Designing a minibinder against molybdopterin-guanine dinucleotide biosynthesis protein B

The starting design is an 88-residue minibinder that lies against its target through two helices and the loop between them. The target is molybdopterin-guanine dinucleotide biosynthesis protein B from a Thorarchaeota archaeon, possibly just one domain of it.

Target sequence: MRVFSVSGFSGTGKTTLMEAIVREILSQGYAVITVKSSQHDPKEEEGTDTWKHQLAGAIESIFYGPSNKEKSLKEIVGNSVSDFLIVEGMKTSPIPKFWCIGNSPLGDTIPTQVLAIISWDSGKVENKYGIPILEPENIDQIVSIIIKEAIELDKLNL

Starting design: SEEEKRKRILRQFEILYIQIKKVLDKLKKGVKATIQDVKDFIEFMKEQYAKVKKEAGGGDPELMEQAKKVAKLIQELEEFVKKLEKEQ

The binder's first helix runs from a salt bridge between its Arg11 and target Asp83, past target Gly29, Ala31, Ile59 and Glu60, to target Trp51, Gln54 and Leu55. The binder's loop also rests on Trp51. From the second helix, Phe41, Phe44 and Gln48 reach the target helices that carry Leu55 and Leu26.

Every structure and every effect on binding described here is computed, and none has been measured. Each step makes one or more mutations in the reference, the best design so far, and compares the result with it.

What happens with F44E in the binder's second helix? It is predicted to weaken binding greatly. Phe44 lies against target Arg23, Leu26 and Ala56, whereas Glu44 only grazes Arg23. Binder Lys26 gains a salt bridge to target Glu45, but binder Gln19 and Val23 lose some packing. A carboxylate is probably a poor cover for this largely nonpolar patch, even with an arginine nearby. The starting design remains the reference.

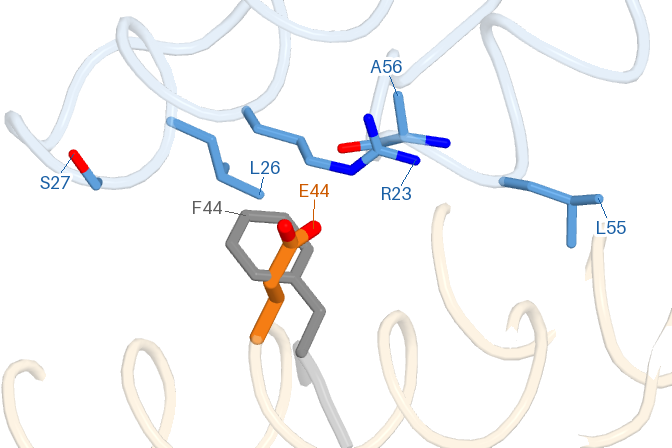
F44E beside target Arg23, Leu26 and Ala56, with the old side chain in gray, the new one in orange and target residues in blue. Only one of the repeated predictions is pictured each time, with dashes for its possible hydrogen bonds; the discussion ignores those that don't recur across predictions.

How does Q12R, in the first helix, fare? It is computed to be favorable. Gln12 rests on target Gly29, and Arg12 keeps that contact while adding a hydrogen bond to the backbone of target Ser27. Its length and hydrogen-bond donors plausibly suit the place where a target helix ends, since backbone carbonyls there often lack partners. Q12R enters the reference.

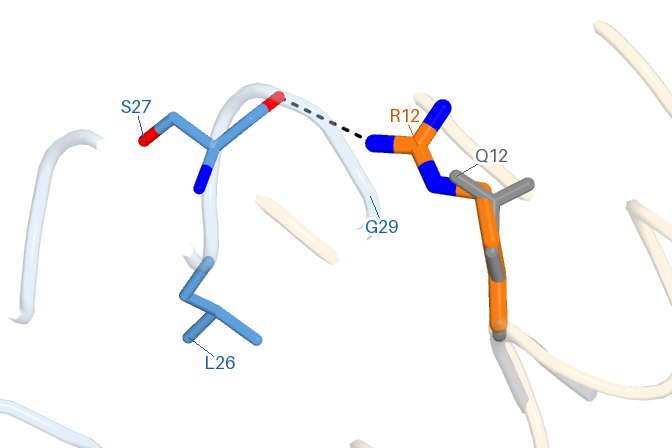
Q12R with target Leu26, Ser27 and Gly29.

What does F44Q do? It gives a much poorer predicted binder. Gln44 touches target Leu26 and hydrogen-bonds to the backbone of Ala56, but gives up the packing on Arg23. Farther off, binder Arg11 loses its salt bridge and Arg12 its contacts. Since a neutral amide fares badly too, the trouble with glutamate was probably more than its charge, and the loss of the broad ring is the likelier cause. Phe44 stays.

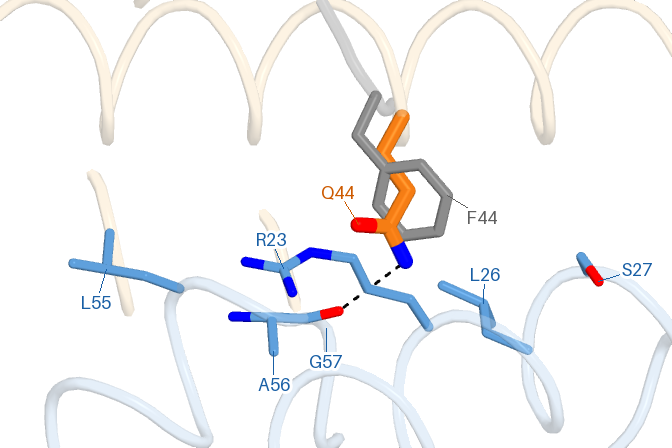
F44Q with target Arg23, Leu26 and Ala56.

What follows from making I15F, K26N and K32R together? The combination is computed to be strongly unfavorable. In the first helix, Phe15 keeps the contact with target Ala31 and also reaches Ile59. Asn26 still meets target Trp51 and hydrogen-bonds to Gln54, but no longer packs against the latter. In the loop, Arg32 retains a backbone hydrogen bond to Trp51 and loses target Glu46. Binder Arg12 and Gln48 both let go of target Ser27. The bulkier ring or the shorter residue at 26 might shift the fit, but the effects cannot be separated, and none of the mutations is kept.

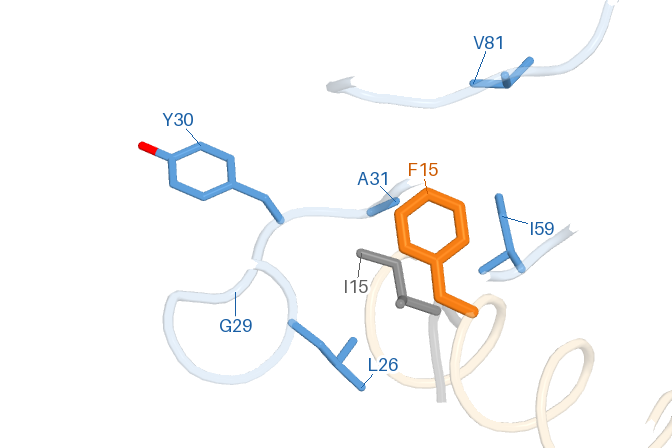
I15F with target Tyr30, Ala31 and Ile59.

How does the first helix take V23H? The design becomes a far poorer predicted binder. Val23 sits on target Leu55, while His23 touches both Leu55 and Trp51, and binder Arg12 loses its hydrogen bond to Ser27. The local contacts alone do not explain the drop. One possibility is that a larger, polar ring is awkward to bury between hydrophobic side chains. Val23 is retained.

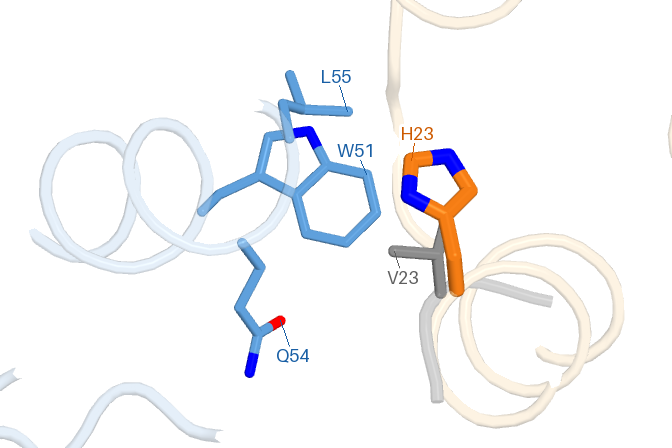
V23H with target Trp51, Gln54 and Leu55.

What is the effect of R11N, near the start of the first helix? It is predicted to weaken binding. Arg11 forms a salt bridge with target Asp83, whereas Asn11 makes no lasting contact, and neighboring Arg12 again loses its hydrogen bond. Asparagine is short and uncharged, so it presumably can neither reach the aspartate nor complement its charge. The reference keeps Arg11.

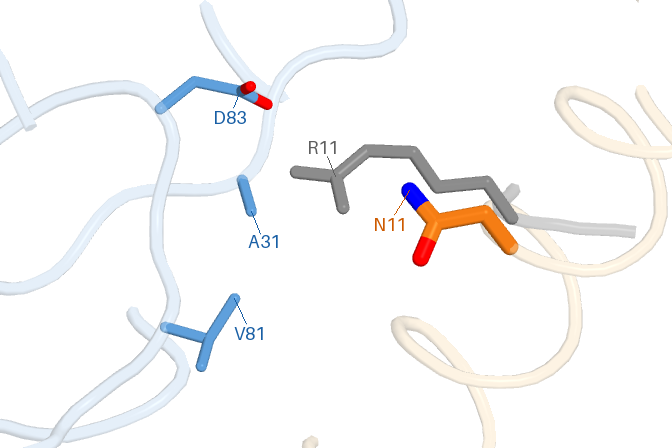
R11N with target Ala31, Val81 and Asp83.

Where does F44W leave the design? Predicted binding is about the same. Like phenylalanine, Trp44 covers target Arg23 and Leu26, and it exchanges packing on Ala56 for a hydrogen bond to that residue's backbone. Binder Lys26 loses its packing on Gln54, and Gln48 its hydrogen bond to Ser27. Gln44 also bonded to Ala56, so the difference between the two points to the aromatic surface as what matters here. With no gain, Phe44 remains.

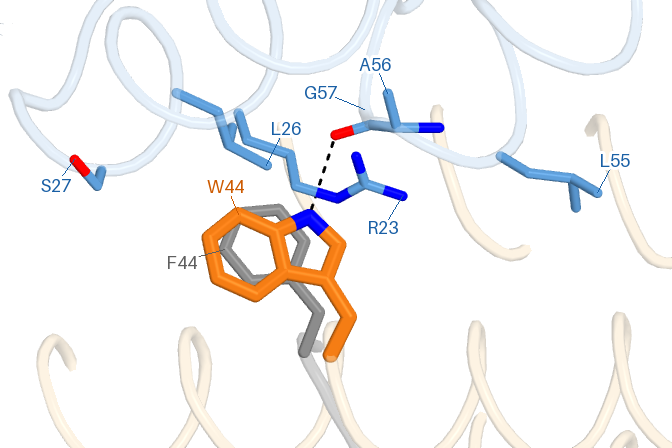
F44W with target Arg23, Leu26 and Ala56.

What comes of combining I15L, K26R and M45I? Together they are predicted to weaken binding sharply. Leu15 rests on target Ala31 as isoleucine did. Arg26 keeps the Trp51 contact and the hydrogen bond to Gln54, but not the packing on Gln54. In the second helix, Met45 only brushes target Leu26, and Ile45 has no steady partner. Binder Gln19 also leaves Ile59, and Lys32 leaves Glu46. Chemically similar replacements can still differ in shape and helix preference, though no single one can be blamed here. All are discarded.

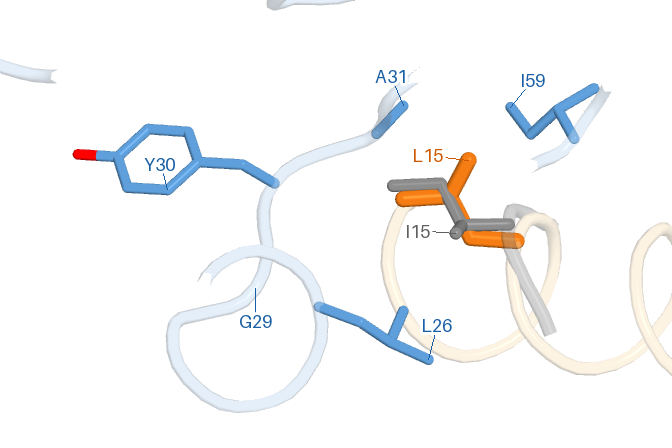
I15L with target Tyr30, Ala31 and Ile59.

How do I18V, V23A and L27Y, all in the first helix, work out? They yield a much poorer predicted binder. Val18 scarcely reaches target Ile59, on which Ile18 packs. Ala23 loses target Leu55 and only skims Trp51, while Tyr27 adds Leu55 to the Trp51 contact that leucine makes. Binder Arg12 loses its hydrogen bond, and Lys32 its contact with Glu46. Trimming two hydrophobic side chains may leave gaps that tyrosine cannot fill, although tyrosine could itself be the problem. The reference is unchanged.

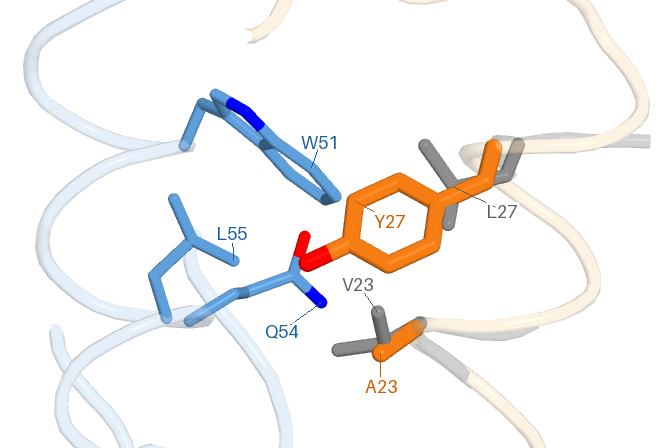
L27Y and V23A with target Trp51, Gln54 and Leu55.

What about R12S, I18W and V31D as a group? This set is computed to be highly unfavorable. Ser12 makes none of arginine's contacts with target Ser27 and Gly29, and Trp18, for all its size, hardly touches Ile59. In the loop, Asp31 still lies on target Trp51, but puts a charge where valine offered a nonpolar surface. Binder Gln48 and Lys32 lose Ser27 and Glu46, respectively. Losing Arg12 plausibly contributes, given its earlier benefit, but its share is unknown. None of these is carried forward.

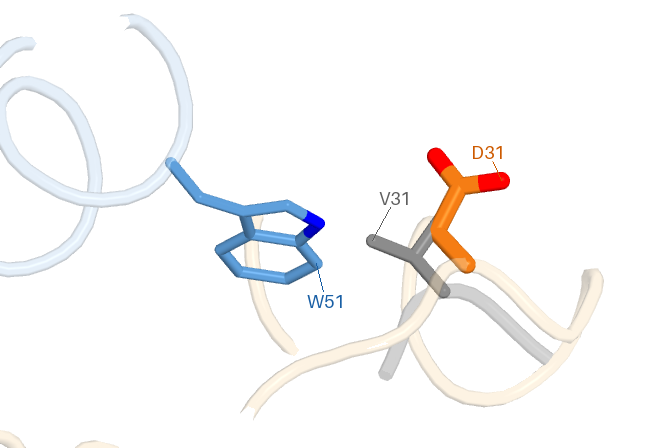
V31D with target Trp51.

What does Q48E do in the second helix? It leaves predicted binding essentially unchanged. Glu48, like Gln48, packs against target Ser27 and hydrogen-bonds to it. The two side chains are similar in shape and either can accept a bond from a hydroxyl, which may be why the charge matters little. Gln48 stays.

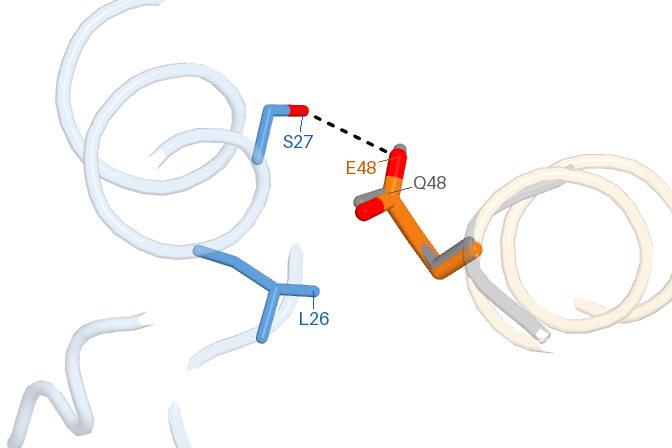
Q48E with target Leu26 and Ser27.

How does the loop respond to A33L? The mutation is computed to be unfavorable. Leu33 touches target Trp51 just as alanine does, and adjacent Lys32 loses its contact with target Glu46. The extra bulk finds no new partner and may push the loop out of place. The reference keeps Ala33.

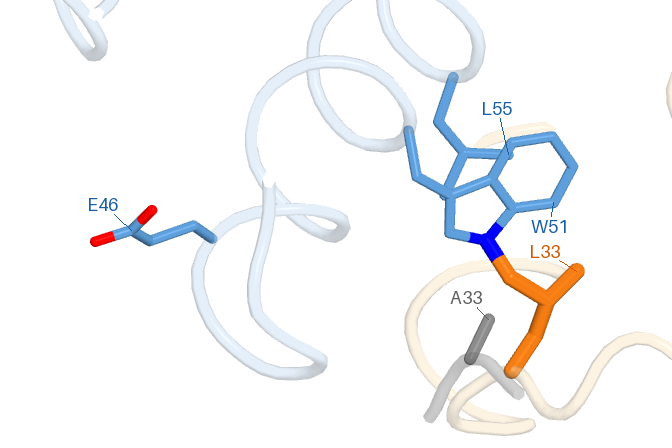
A33L with target Glu46, Trp51 and Leu55.

What results from F41S in the second helix? It is predicted to strengthen binding greatly. Phe41 packs on target Leu55, and Ser41 keeps that contact while hydrogen-bonding to the backbone of the same residue. The first helix's contacts change as well. Arg11 gains a hydrogen bond to the backbone of target Val81, and Gln19 moves its backbone partner from Gly57 to Gln54 and leaves Ile59. Lys22 takes over from Lys26 in packing on Gln54. The smaller residue may let the binder settle more snugly, with its hydroxyl satisfying an exposed backbone group. F41S joins Q12R in the reference.

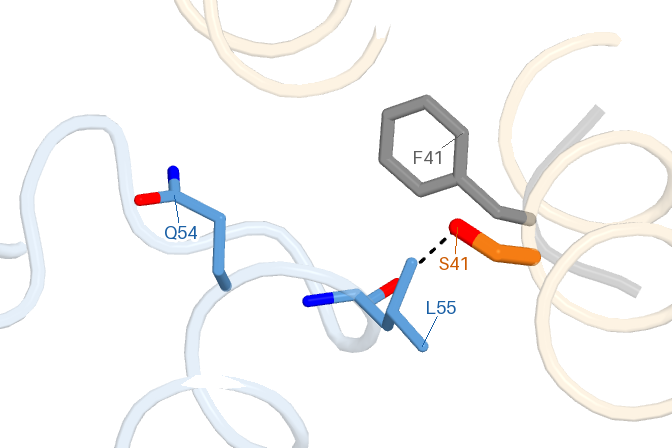
F41S with target Gln54 and Leu55.

What do Q19A, A33S and T34P do together? They make a better predicted binder. In the first helix, Ala19 keeps the contact with target Gly57 and gives up the hydrogen bond to the backbone of Gln54, against which binder Val23 now packs. In the loop, Ser33 stays on target Trp51 and adds a hydrogen bond to it. Thr34 only skims target Glu46, and Pro34 has no steady contact. Alanine may allow a close approach, serine supplies a polar bond with little bulk, and proline may stiffen the loop, but the credit belongs to the group. All three enter the reference.

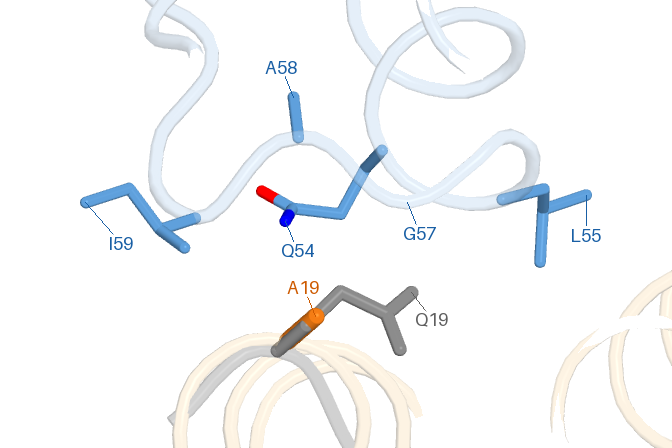
Q19A with target Gln54, Gly57 and Ile59.

How does K32R behave alone? It is computed to be roughly neutral. Arg32 lies against target Glu46 as Lys32 does, and either offers a long, positive side chain beside an acidic one. This suggests that the earlier drop with I15F and K26N owed more to those mutations, though the reference has since changed. Lys32 is kept.

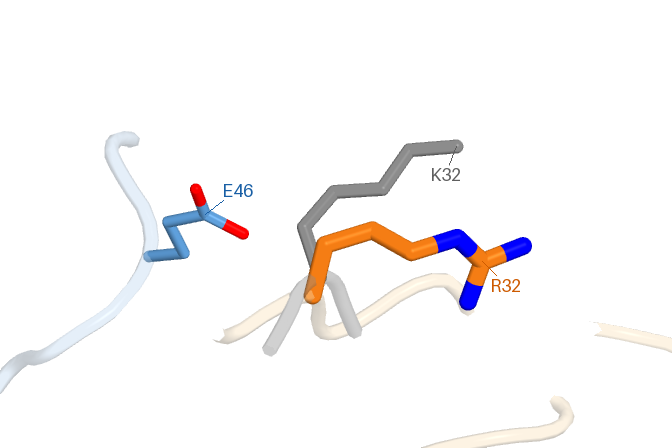
K32R with target Glu46.

And what does R11K do? It makes little difference to predicted binding. Lys11 preserves the salt bridge to target Asp83 but lacks the hydrogen bond to the backbone of Val81, while binder Ile15 gains a contact with target Leu26. Set beside asparagine, this suggests that reach and positive charge are the main requirements. Arg11 remains.

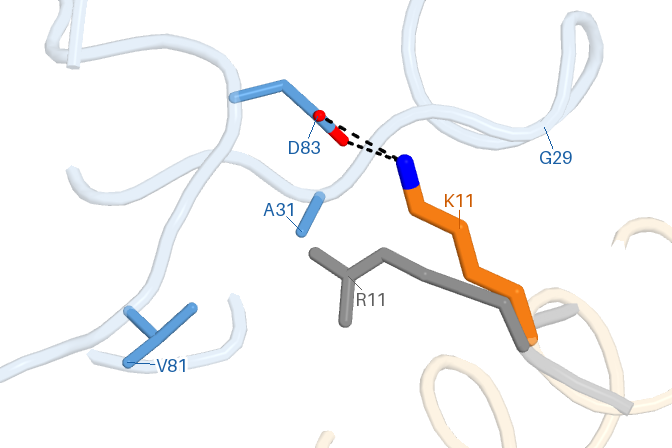
R11K with target Val81 and Asp83.

The best design overall carries Q12R, Q19A, A33S, T34P and F41S. It is a far better predicted binder than the starting design, and its interface is modelled with confidence.

Final design: SEEEKRKRILRRFEILYIAIKKVLDKLKKGVKSPIQDVKDSIEFMKEQYAKVKKEAGGGDPELMEQAKKVAKLIQELEEFVKKLEKEQ

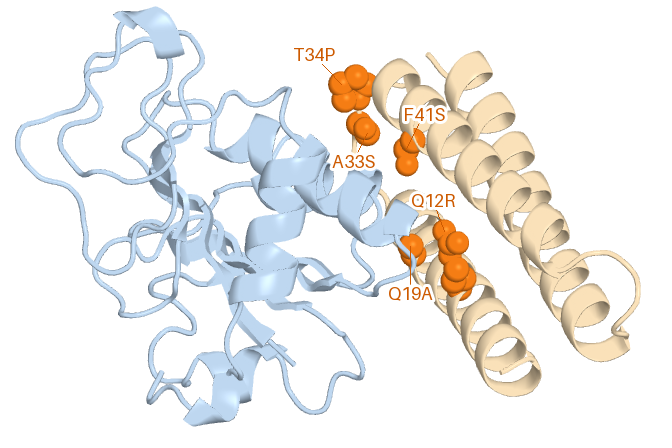
The final complex, with the target in pale blue, the binder in pale orange and the side chains that differ from the start as orange spheres.

For this target, the predictions favor an aromatic ring at binder position 44, over target Arg23 and Leu26, and a serine at 41 that can bond to the backbone of target Leu55. They favor a long, positive residue at 11 facing target Asp83, and arginine at 12 reaching the backbone of target Ser27. Either glutamine or glutamate serves at 48, and either lysine or arginine at 32.

Around target Trp51, Gln54 and Leu55, the best model uses binder Val23, Lys26, Leu27, Val31 and Ser33, while Ile15, Ile18 and Ala19 cover target Ala31, Ile59 and Gly57. Apart from Val23, these choices were tested only in groups, as was Pro34, so their individual worth is less certain. The predictions argue against glutamate or glutamine at 44, asparagine at 11, histidine at 23, leucine at 33 and phenylalanine at 41. On the whole, they favor side chains sized to their site, with polar groups placed where the target offers a partner.